# Reading a Nanobody Interface on the Sugar Fermentation Stimulation Protein Homolog

The surface covered here is a basic one: lysines and arginines surround a small patch holding a phenylalanine and a threonine. It belongs to the sugar fermentation stimulation protein homolog from Cyanothece sp., and the binder is a nanobody. Residues are numbered sequentially along each chain.

Target sequence: MAEWIYQYPPLLAGTLLQRYKRFFADIELESGEVITAHCPNTGPMTGISTPGSRVQVSRSNNPNRKLAYTWEMIQVEDTEPTWVGVNTGLPNQVTKLVLAAHLIPELGDYDQIRFEVPYGSEKSRVDFLLTGSDRPPTYVEVKSTTWTKGQLALFPDTVTTRGQKHIRELMALLPAHQAVMLYFINRGDCHQFAPGESADPVYAQLLRTAVAAGLQVLPCRFEITPEGICYLGLADLVL

Starting binder sequence: QVQLVESGGGLVQPGRSLRLSCAASGYDFDDFSFAWYRQAPGKQRELVASIFPDGETDYADSVKGRFTISRDNGKNTVYLQMNSLKPEDTAVYYCNVLDIEYWGQGTQVTVSS

In silico complex, binder last:
Amino acid sequence: MAEWIYQYPPLLAGTLLQRYKRFFADIELESGEVITAHCPNTGPMTGISTPGSRVQVSRSNNPNRKLAYTWEMIQVEDTEPTWVGVNTGLPNQVTKLVLAAHLIPELGDYDQIRFEVPYGSEKSRVDFLLTGSDRPPTYVEVKSTTWTKGQLALFPDTVTTRGQKHIRELMALLPAHQAVMLYFINRGDCHQFAPGESADPVYAQLLRTAVAAGLQVLPCRFEITPEGICYLGLADLVL
Amino acid sequence: QVQLVESGGGLVQPGRSLRLSCAASGYDFDDFSFAWYRQAPGKQRELVASIFPDGETDYADSVKGRFTISRDNGKNTVYLQMNSLKPEDTAVYYCNVLDIEYWGQGTQVTVSS
Repeated sequence: MAEWIYQYPPLLAGTLLQRYKRFFADIELESGEVITAHCPNTGPMTGISTPGSRVQVSRSNNPNRKLAYTWEMIQVEDTEPTWVGVNTGLPNQVTKLVLAAHLIPELGDYDQIRFEVPYGSEKSRVDFLLTGSDRPPTYVEVKSTTWTKGQLALFPDTVTTRGQKHIRELMALLPAHQAVMLYFINRGDCHQFAPGESADPVYAQLLRTAVAAGLQVLPCRFEITPEGICYLGLADLVL
Repeated sequence: QVQLVESGGGLVQPGRSLRLSCAASGYDFDDFSFAWYRQAPGKQRELVASIFPDGETDYADSVKGRFTISRDNGKNTVYLQMNSLKPEDTAVYYCNVLDIEYWGQGTQVTVSS
């Protein structure tokens, strides 16, 4: 009974041979052909780049791209066999569909969704702005994560000065506007979310401060499959 | 919406220096990774240098020790300092946002006596 909000194009299965230069992935397809795929995730990819793991790739029809393949997901066995999304370009696209379908009741009713809206004094753009006649504007920033300890999803997995900046800018909107930090948990096996204190203690303290000031945190769970992505509701927030 | 504007190309004599700039706008610069690629006539586009948000850099063997990639997050700009230029460095140089594979339009560098 999976109800996916996003449907992948036809994907090719393979095995990860190596990730190198942070944005290349050599993959052996089931045909035996070895290809080089673009790795959209240029970060540490903690726990999700082990050679020998099962992967899925998409083929691009865009003639302007140098690499014809994109690495879309990897299967891990941290707690159970689980597909983890590695295409960092997808979380905002999927969130747009989730917001348009009104799948997050905690956001209340809104009439309009605007994208990439300028805000703050530091040349930032918020991912989404939700508006309606009986509500203050709601600023929504999206962060994706794949880092886990057991069933606990964690963000960030390294120091993120940009993430710290976004929390400060969202907090500056309060209380006149509503502000939301939405965490896109790019794997279905996490039931809790916490800030990644060991990786960025300043981020973790900023998030706690912002929540005390009225920032809403929505840790959204998603199941990733080779056919599509399903929204699973919220994880428990651990601050 | 992402925009990349390259500048600083030109005609120079061998042994001289150029500095290329890539100004980015329309998005948050600090979290993206960038690269310079180049394409010589009749050749495939090749990776020259890359830079990541954590400050890590990487270089093609052919330019190590001569080229330096850097970024200024306050100016949303990536630079390529090219020293000791050789005729073999003649190419169109492209800025690229690695995370989304977005390309600039390129700037011509010609090294000739």

Structures and outcomes alike are computed, not measured: each effect comes from comparing how a structure prediction model scores the interfaces.

At the start, the binder meets this basic surface with acids. In CDR1, D28 and D31 form salt bridges with the target's R162. In CDR2, D54 and E56 pair with the target's R22, and D58 with its K21. In CDR3, E101 pairs with the target's R65. Between these charges, the binder's F52 and L98 pack on the target's F23, while its S33 and D99 hydrogen-bond to the target's T42. Each step below is compared with the running best, which at first is this starting design.

## 1. S50->I + E101->D

As for S50->I + E101->D, the binder is predicted to end up binding far worse. S50, in CDR2, only grazes the target's F23. E101, in CDR3, holds the target's R65 through a salt bridge and hydrogen-bonds to the backbone of K66. With both replacements, the model finds no placement it trusts. Isoleucine is bulkier than serine, and aspartate is shorter than glutamate; either change could be responsible, and this step cannot separate them. The starting design remains the running best.

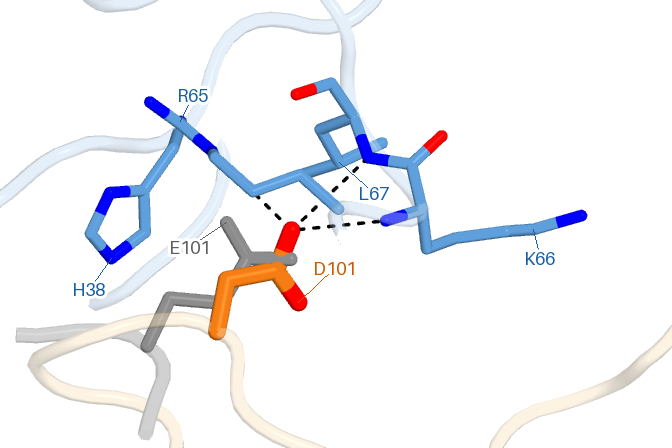
E101->D in close-up, with the old side chain in gray, the new one in orange and the target's H38, R65, K66 and L67 in blue. Only one of the repeated predictions is pictured each time, with dashes for its possible hydrogen bonds; the description keeps to bonds found in a majority of the models.

## 2. S50->A + D54->E

The S50->A + D54->E variant is predicted to bind the target about as tightly as the running best. In CDR2, A50 now packs on the target's F23, and E54 keeps the salt bridge that D54 made with the target's R22. Elsewhere, the binder's D28 comes near the target's D127, an unhelpful pairing of like charges. The preserved acid at 54 probably explains much of the steadiness. The running best is unchanged.

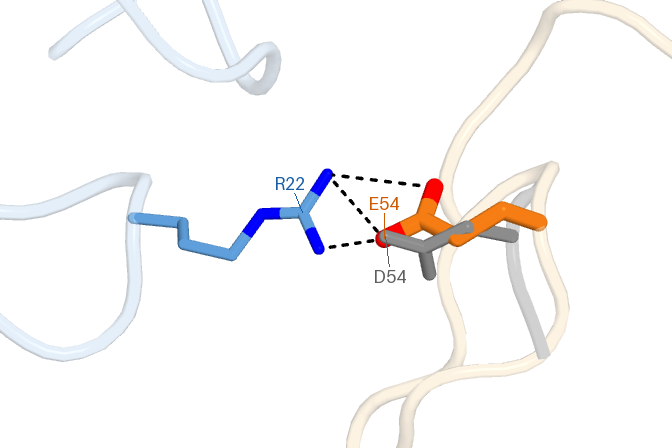
D54->E in close-up, beside the target's R22.

## 3. G26->K + F52->L + D54->G

Predicted affinity for the target after G26->K + F52->L + D54->G: greatly reduced. G26, in CDR1, has no steady contact to lose. F52 packs on the target's R22, F23 and T42, and D54 holds R22 by a salt bridge. The variant has no reliable predicted pose. Glycine has no side chain with which to pair with R22, and leucine lacks phenylalanine's aromatic ring, so both CDR2 changes are plausible causes, but the blame cannot be divided among the three. The running best stays as it was.

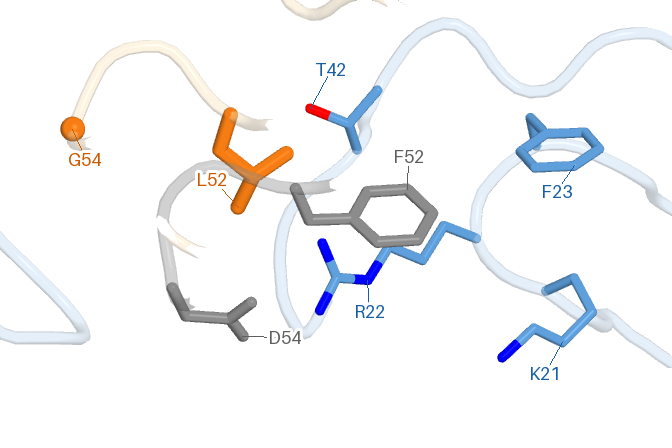
F52->L and D54->G in close-up, with the target's K21, R22, F23 and T42.

## 4. D28->Y + D54->Q + D99->S

As for D28->Y + D54->Q + D99->S, the binder is expected to end up binding far worse. The step removes three acids: D28 from its salt bridge with the target's R162, D54 from its salt bridge with R22, and D99, in CDR3, from its hydrogen bond to T42. The model cannot place the result with confidence. Losing so much negative charge against a basic surface is a likely reason, though no single replacement can be singled out. The variant is not carried forward.

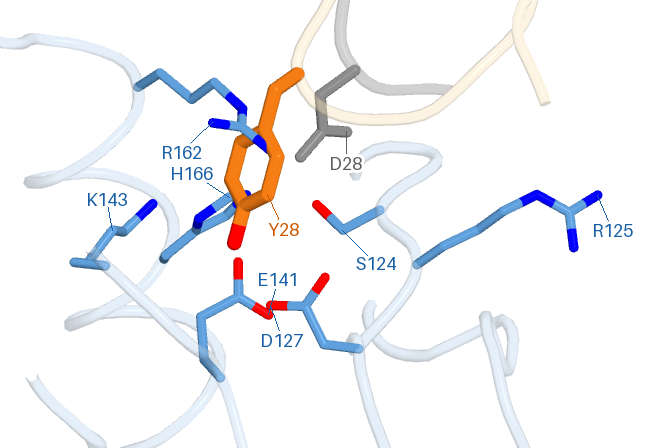
D28->Y in close-up, the variant laid onto the earlier design's pose, near the target's S124, R125, D127, E141, K143, R162 and H166.

## 5. D30->E

The D30->E variant of this binder is predicted to bind the target about as tightly as the running best. D30, in CDR1, makes only slight contact with the target's R162; the longer E30 packs on it. The charge is the same and the reach greater, yet the added contact seems to bring little. The running best keeps D30.

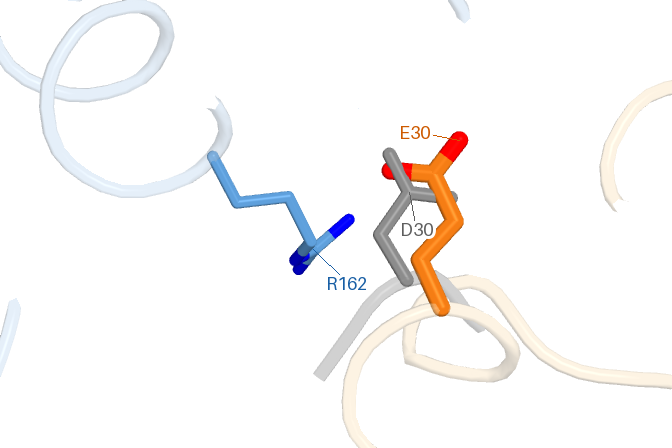
D30->E in close-up, beside the target's R162.

## 6. F32->L + E56->D

Predicted affinity for the target after F32->L + E56->D: essentially unchanged. Position 32, in CDR1, has no steady contact with either side chain. In CDR2, D56 keeps the salt bridge that E56 made with the target's R22. Either acid apparently serves at 56, since both carry the charge that R22 can pair with. The running best stays in place.

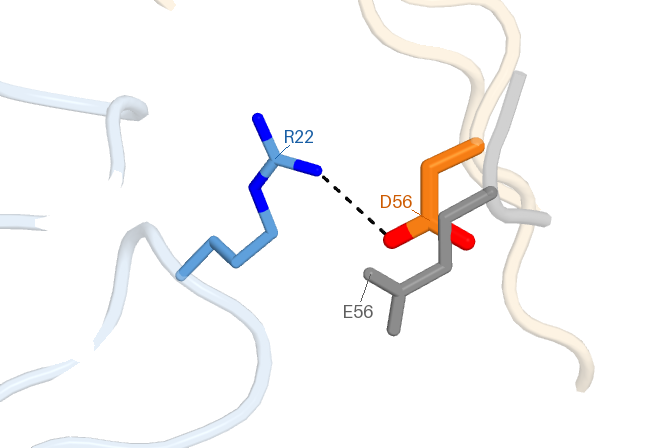
E56->D in close-up, beside the target's R22.

## 7. I100->R

As for I100->R, the binder is predicted to end up binding better. I100, in CDR3, touches nothing steadily. R100 hydrogen-bonds to the target's T88, both side chain and backbone, and packs on G89. Nearby, the binder's E101 also comes to pack on the target's H38. Arginine is long and polar, which probably lets it use a stretch of surface that isoleucine leaves idle. This variant becomes the running best, so R100 is carried forward.

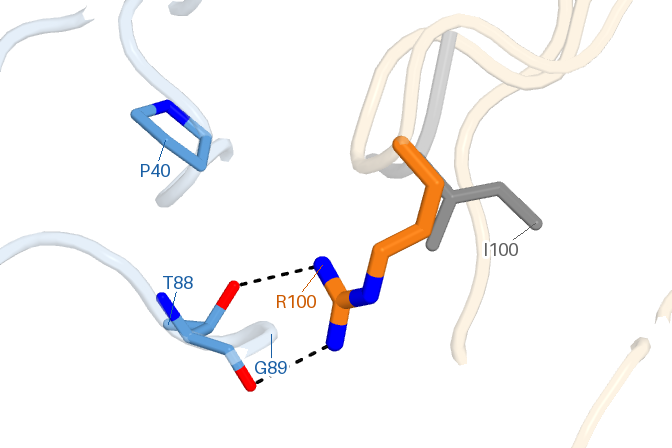
I100->R in close-up, with the target's P40, T88 and G89.

## 8. G26->N + D58->L

The G26->N + D58->L variant is predicted to bind the target about as tightly as the running best. In CDR1, G26 makes a backbone hydrogen bond to the target's R125, which N26 loses. In CDR2, D58 gives up its salt bridge with the target's K21, and L58 packs on that lysine instead. Lysine has a greasy stem as well as a charge, so packing may partly replace the pairing. The running best keeps G26 and D58.

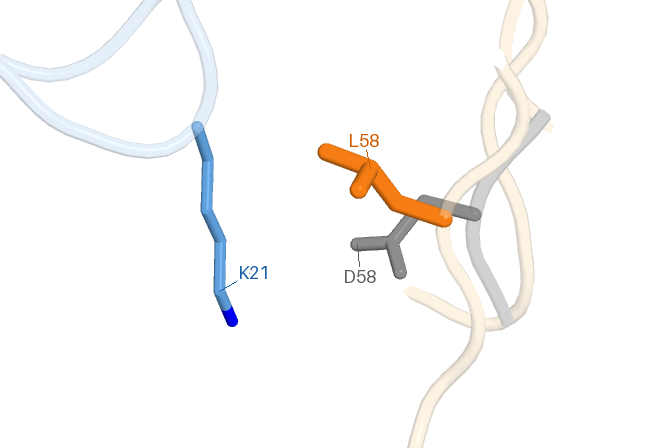
D58->L in close-up, beside the target's K21.

## 9. S33->Y

Predicted affinity for the target after S33->Y: greatly reduced. S33, in CDR1, hydrogen-bonds to the target's T42 and packs on it. With Y33, the model offers no dependable pose. Tyrosine also has a hydroxyl, so the likelier problem is its bulk at a spot where a small residue sits close to the target. S33 stays in the running best.

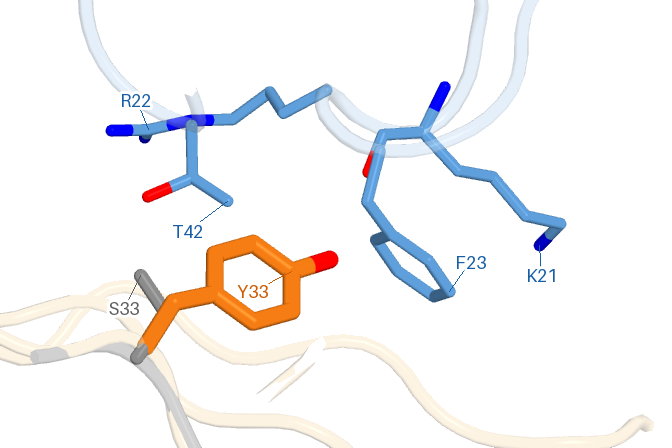
S33->Y in close-up, the variant laid onto the earlier design's pose, with the target's K21, R22, F23 and T42.

## 10. R100->Q

As for R100->Q, the binder is predicted to end up binding far worse. R100 hydrogen-bonds to the target's T88 and packs on G89; with Q100, the predicted placement can no longer be trusted. Glutamine is polar but shorter and uncharged, which may cost it those contacts. That does not fully explain so large a drop, because isoleucine at 100 had no steady contact either and still gave a placed complex. The running best keeps R100.

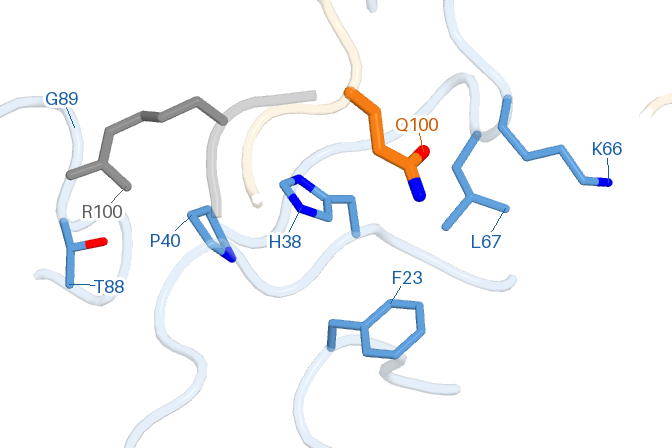
R100->Q in close-up, the variant laid onto the earlier design's pose, with the target's F23, H38, P40, K66, L67, T88 and G89.

## 11. D31->G + L98->I + D99->E

The D31->G + L98->I + D99->E variant is predicted to bind the target more tightly than the running best. In CDR1, D31 packs on the target's R162, and G31 scarcely reaches it. In CDR3, I98 keeps the packing on F23 and the backbone hydrogen bond to H38, while E99 keeps the hydrogen bond and packing on T42.

Other contacts shift too. The binder's L47 gains packing on the target's F24, and W103 on K66; D28 no longer sits near the like-charged E141. Against that, D30 loses packing on R162 and S33 on T42. Relief of the D28 repulsion may help, but the gain belongs to the three replacements together. All three enter the running best.

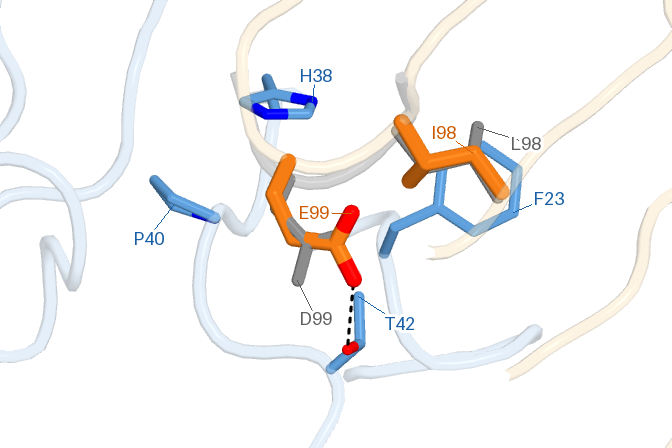
L98->I and D99->E in close-up, with the target's F23, H38, P40 and T42.

## 12. G31->D

Predicted affinity for the target after G31->D: about the same. This step puts the original aspartate back in CDR1, and D31 again packs on the target's R162. Opposite charges meet, yet the contact appears to add little. It also suggests that losing D31 was not what drove the gain in the previous step. The running best keeps G31.

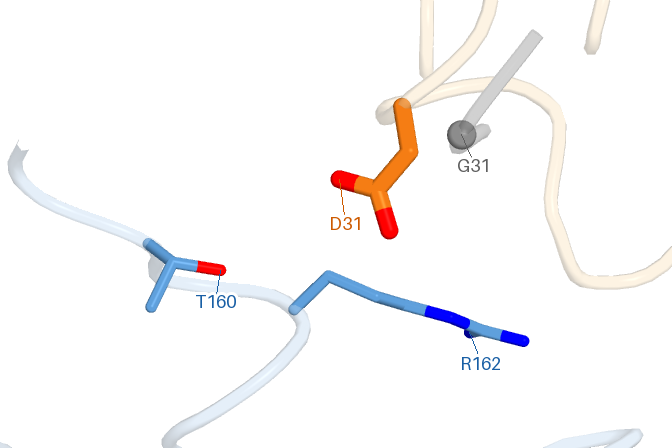
G31->D in close-up, with the target's T160 and R162.

## 13. P53->G + E101->D

As for P53->G + E101->D, the binder is predicted to end up binding better. Position 53, in CDR2, has no steady contact before or after. In CDR3, D101 keeps the salt bridge with the target's R65 and the packing on R65 and H38, but gives up E101's hydrogen bonds to H38 and to the backbone of K66.

Elsewhere, the binder's Y27 packs on the target's E116, the backbone of D30 hydrogen-bonds to R162, and R45 takes over from W103 in hydrogen-bonding to the backbone of N64. These new contacts may outweigh the lost ones, though neither replacement can claim the credit alone. Both join the running best.

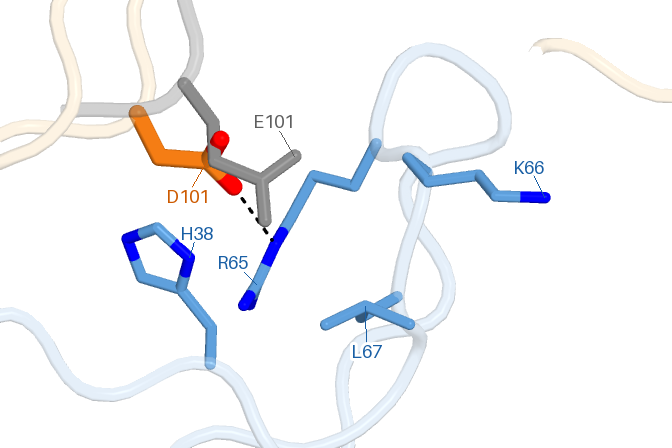
E101->D in close-up, with the target's H38, R65, K66 and L67.

## 14. E99->W

The E99->W variant is predicted to bind the target far less tightly than the running best. E99, in CDR3, hydrogen-bonds to the target's T42 and packs on it. With W99, no placement earns the model's confidence. Tryptophan is much larger and has no acid group, and either difference could upset this contact. E99 stays.

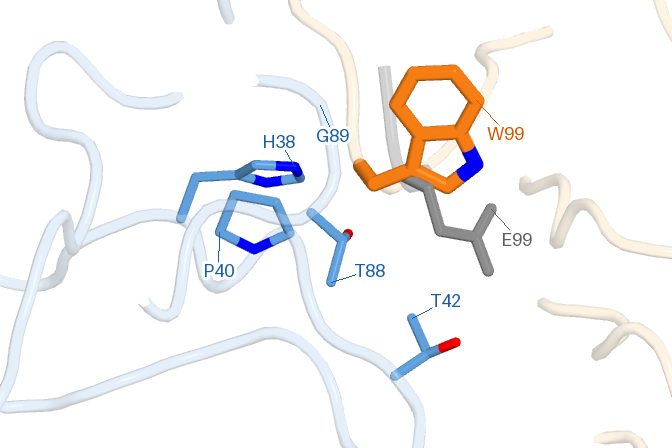
E99->W in close-up, the variant laid onto the earlier design's pose, with the target's H38, P40, T42, T88 and G89.

## The overall best

The best design is the one reached at step 13. It carries D31->G, P53->G, L98->I, D99->E, I100->R and E101->D, and is predicted to bind far better than the starting design.

Final binder sequence: QVQLVESGGGLVQPGRSLRLSCAASGYDFDGFSFAWYRQAPGKQRELVASIFGDGETDYADSVKGRFTISRDNGKNTVYLQMNSLKPEDTAVYYCNVIERDYWGQGTQVTVSS

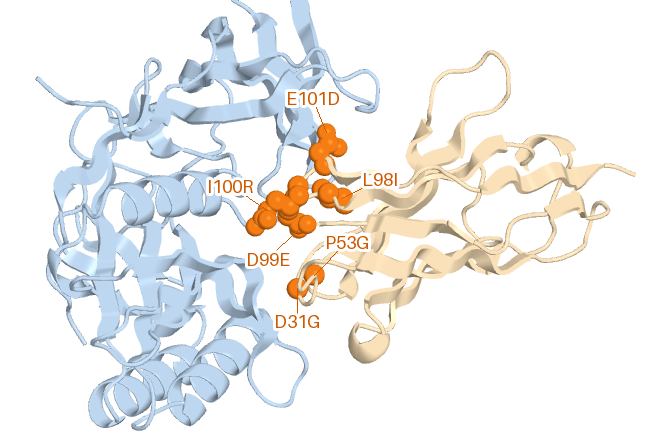
The whole final complex, with the target in pale blue, the binder in pale orange and the side chains that differ from the start as orange spheres.

## What this target wants from a binder

The predictions favor acids facing the target's basic residues. In CDR2, position 54 keeps its pairing with R22 as aspartate or glutamate; glycine and glutamine appear there only in combinations that fail. Position 56 also accepts either acid. Position 58 is looser, since leucine packing on K21 seems to serve about as well as a salt bridge. In CDR1, either acid suits 30, while 31 hardly matters.

The target's F23 wants a hydrophobic partner. Leucine and isoleucine both work at 98, and F52 is best kept, though its replacement was never tested alone. Next to T42, the predictions favor a small residue at 33 and an acid at 99; tyrosine and tryptophan, respectively, are the side chains to avoid.

At 100, arginine is favored over isoleucine, and glutamine is a poor substitute. At 101, an acid should face R65. Aspartate there fails alongside S50->I but succeeds alongside P53->G in a later design, which casts suspicion on isoleucine at 50 without proving it, since the surroundings had changed as well.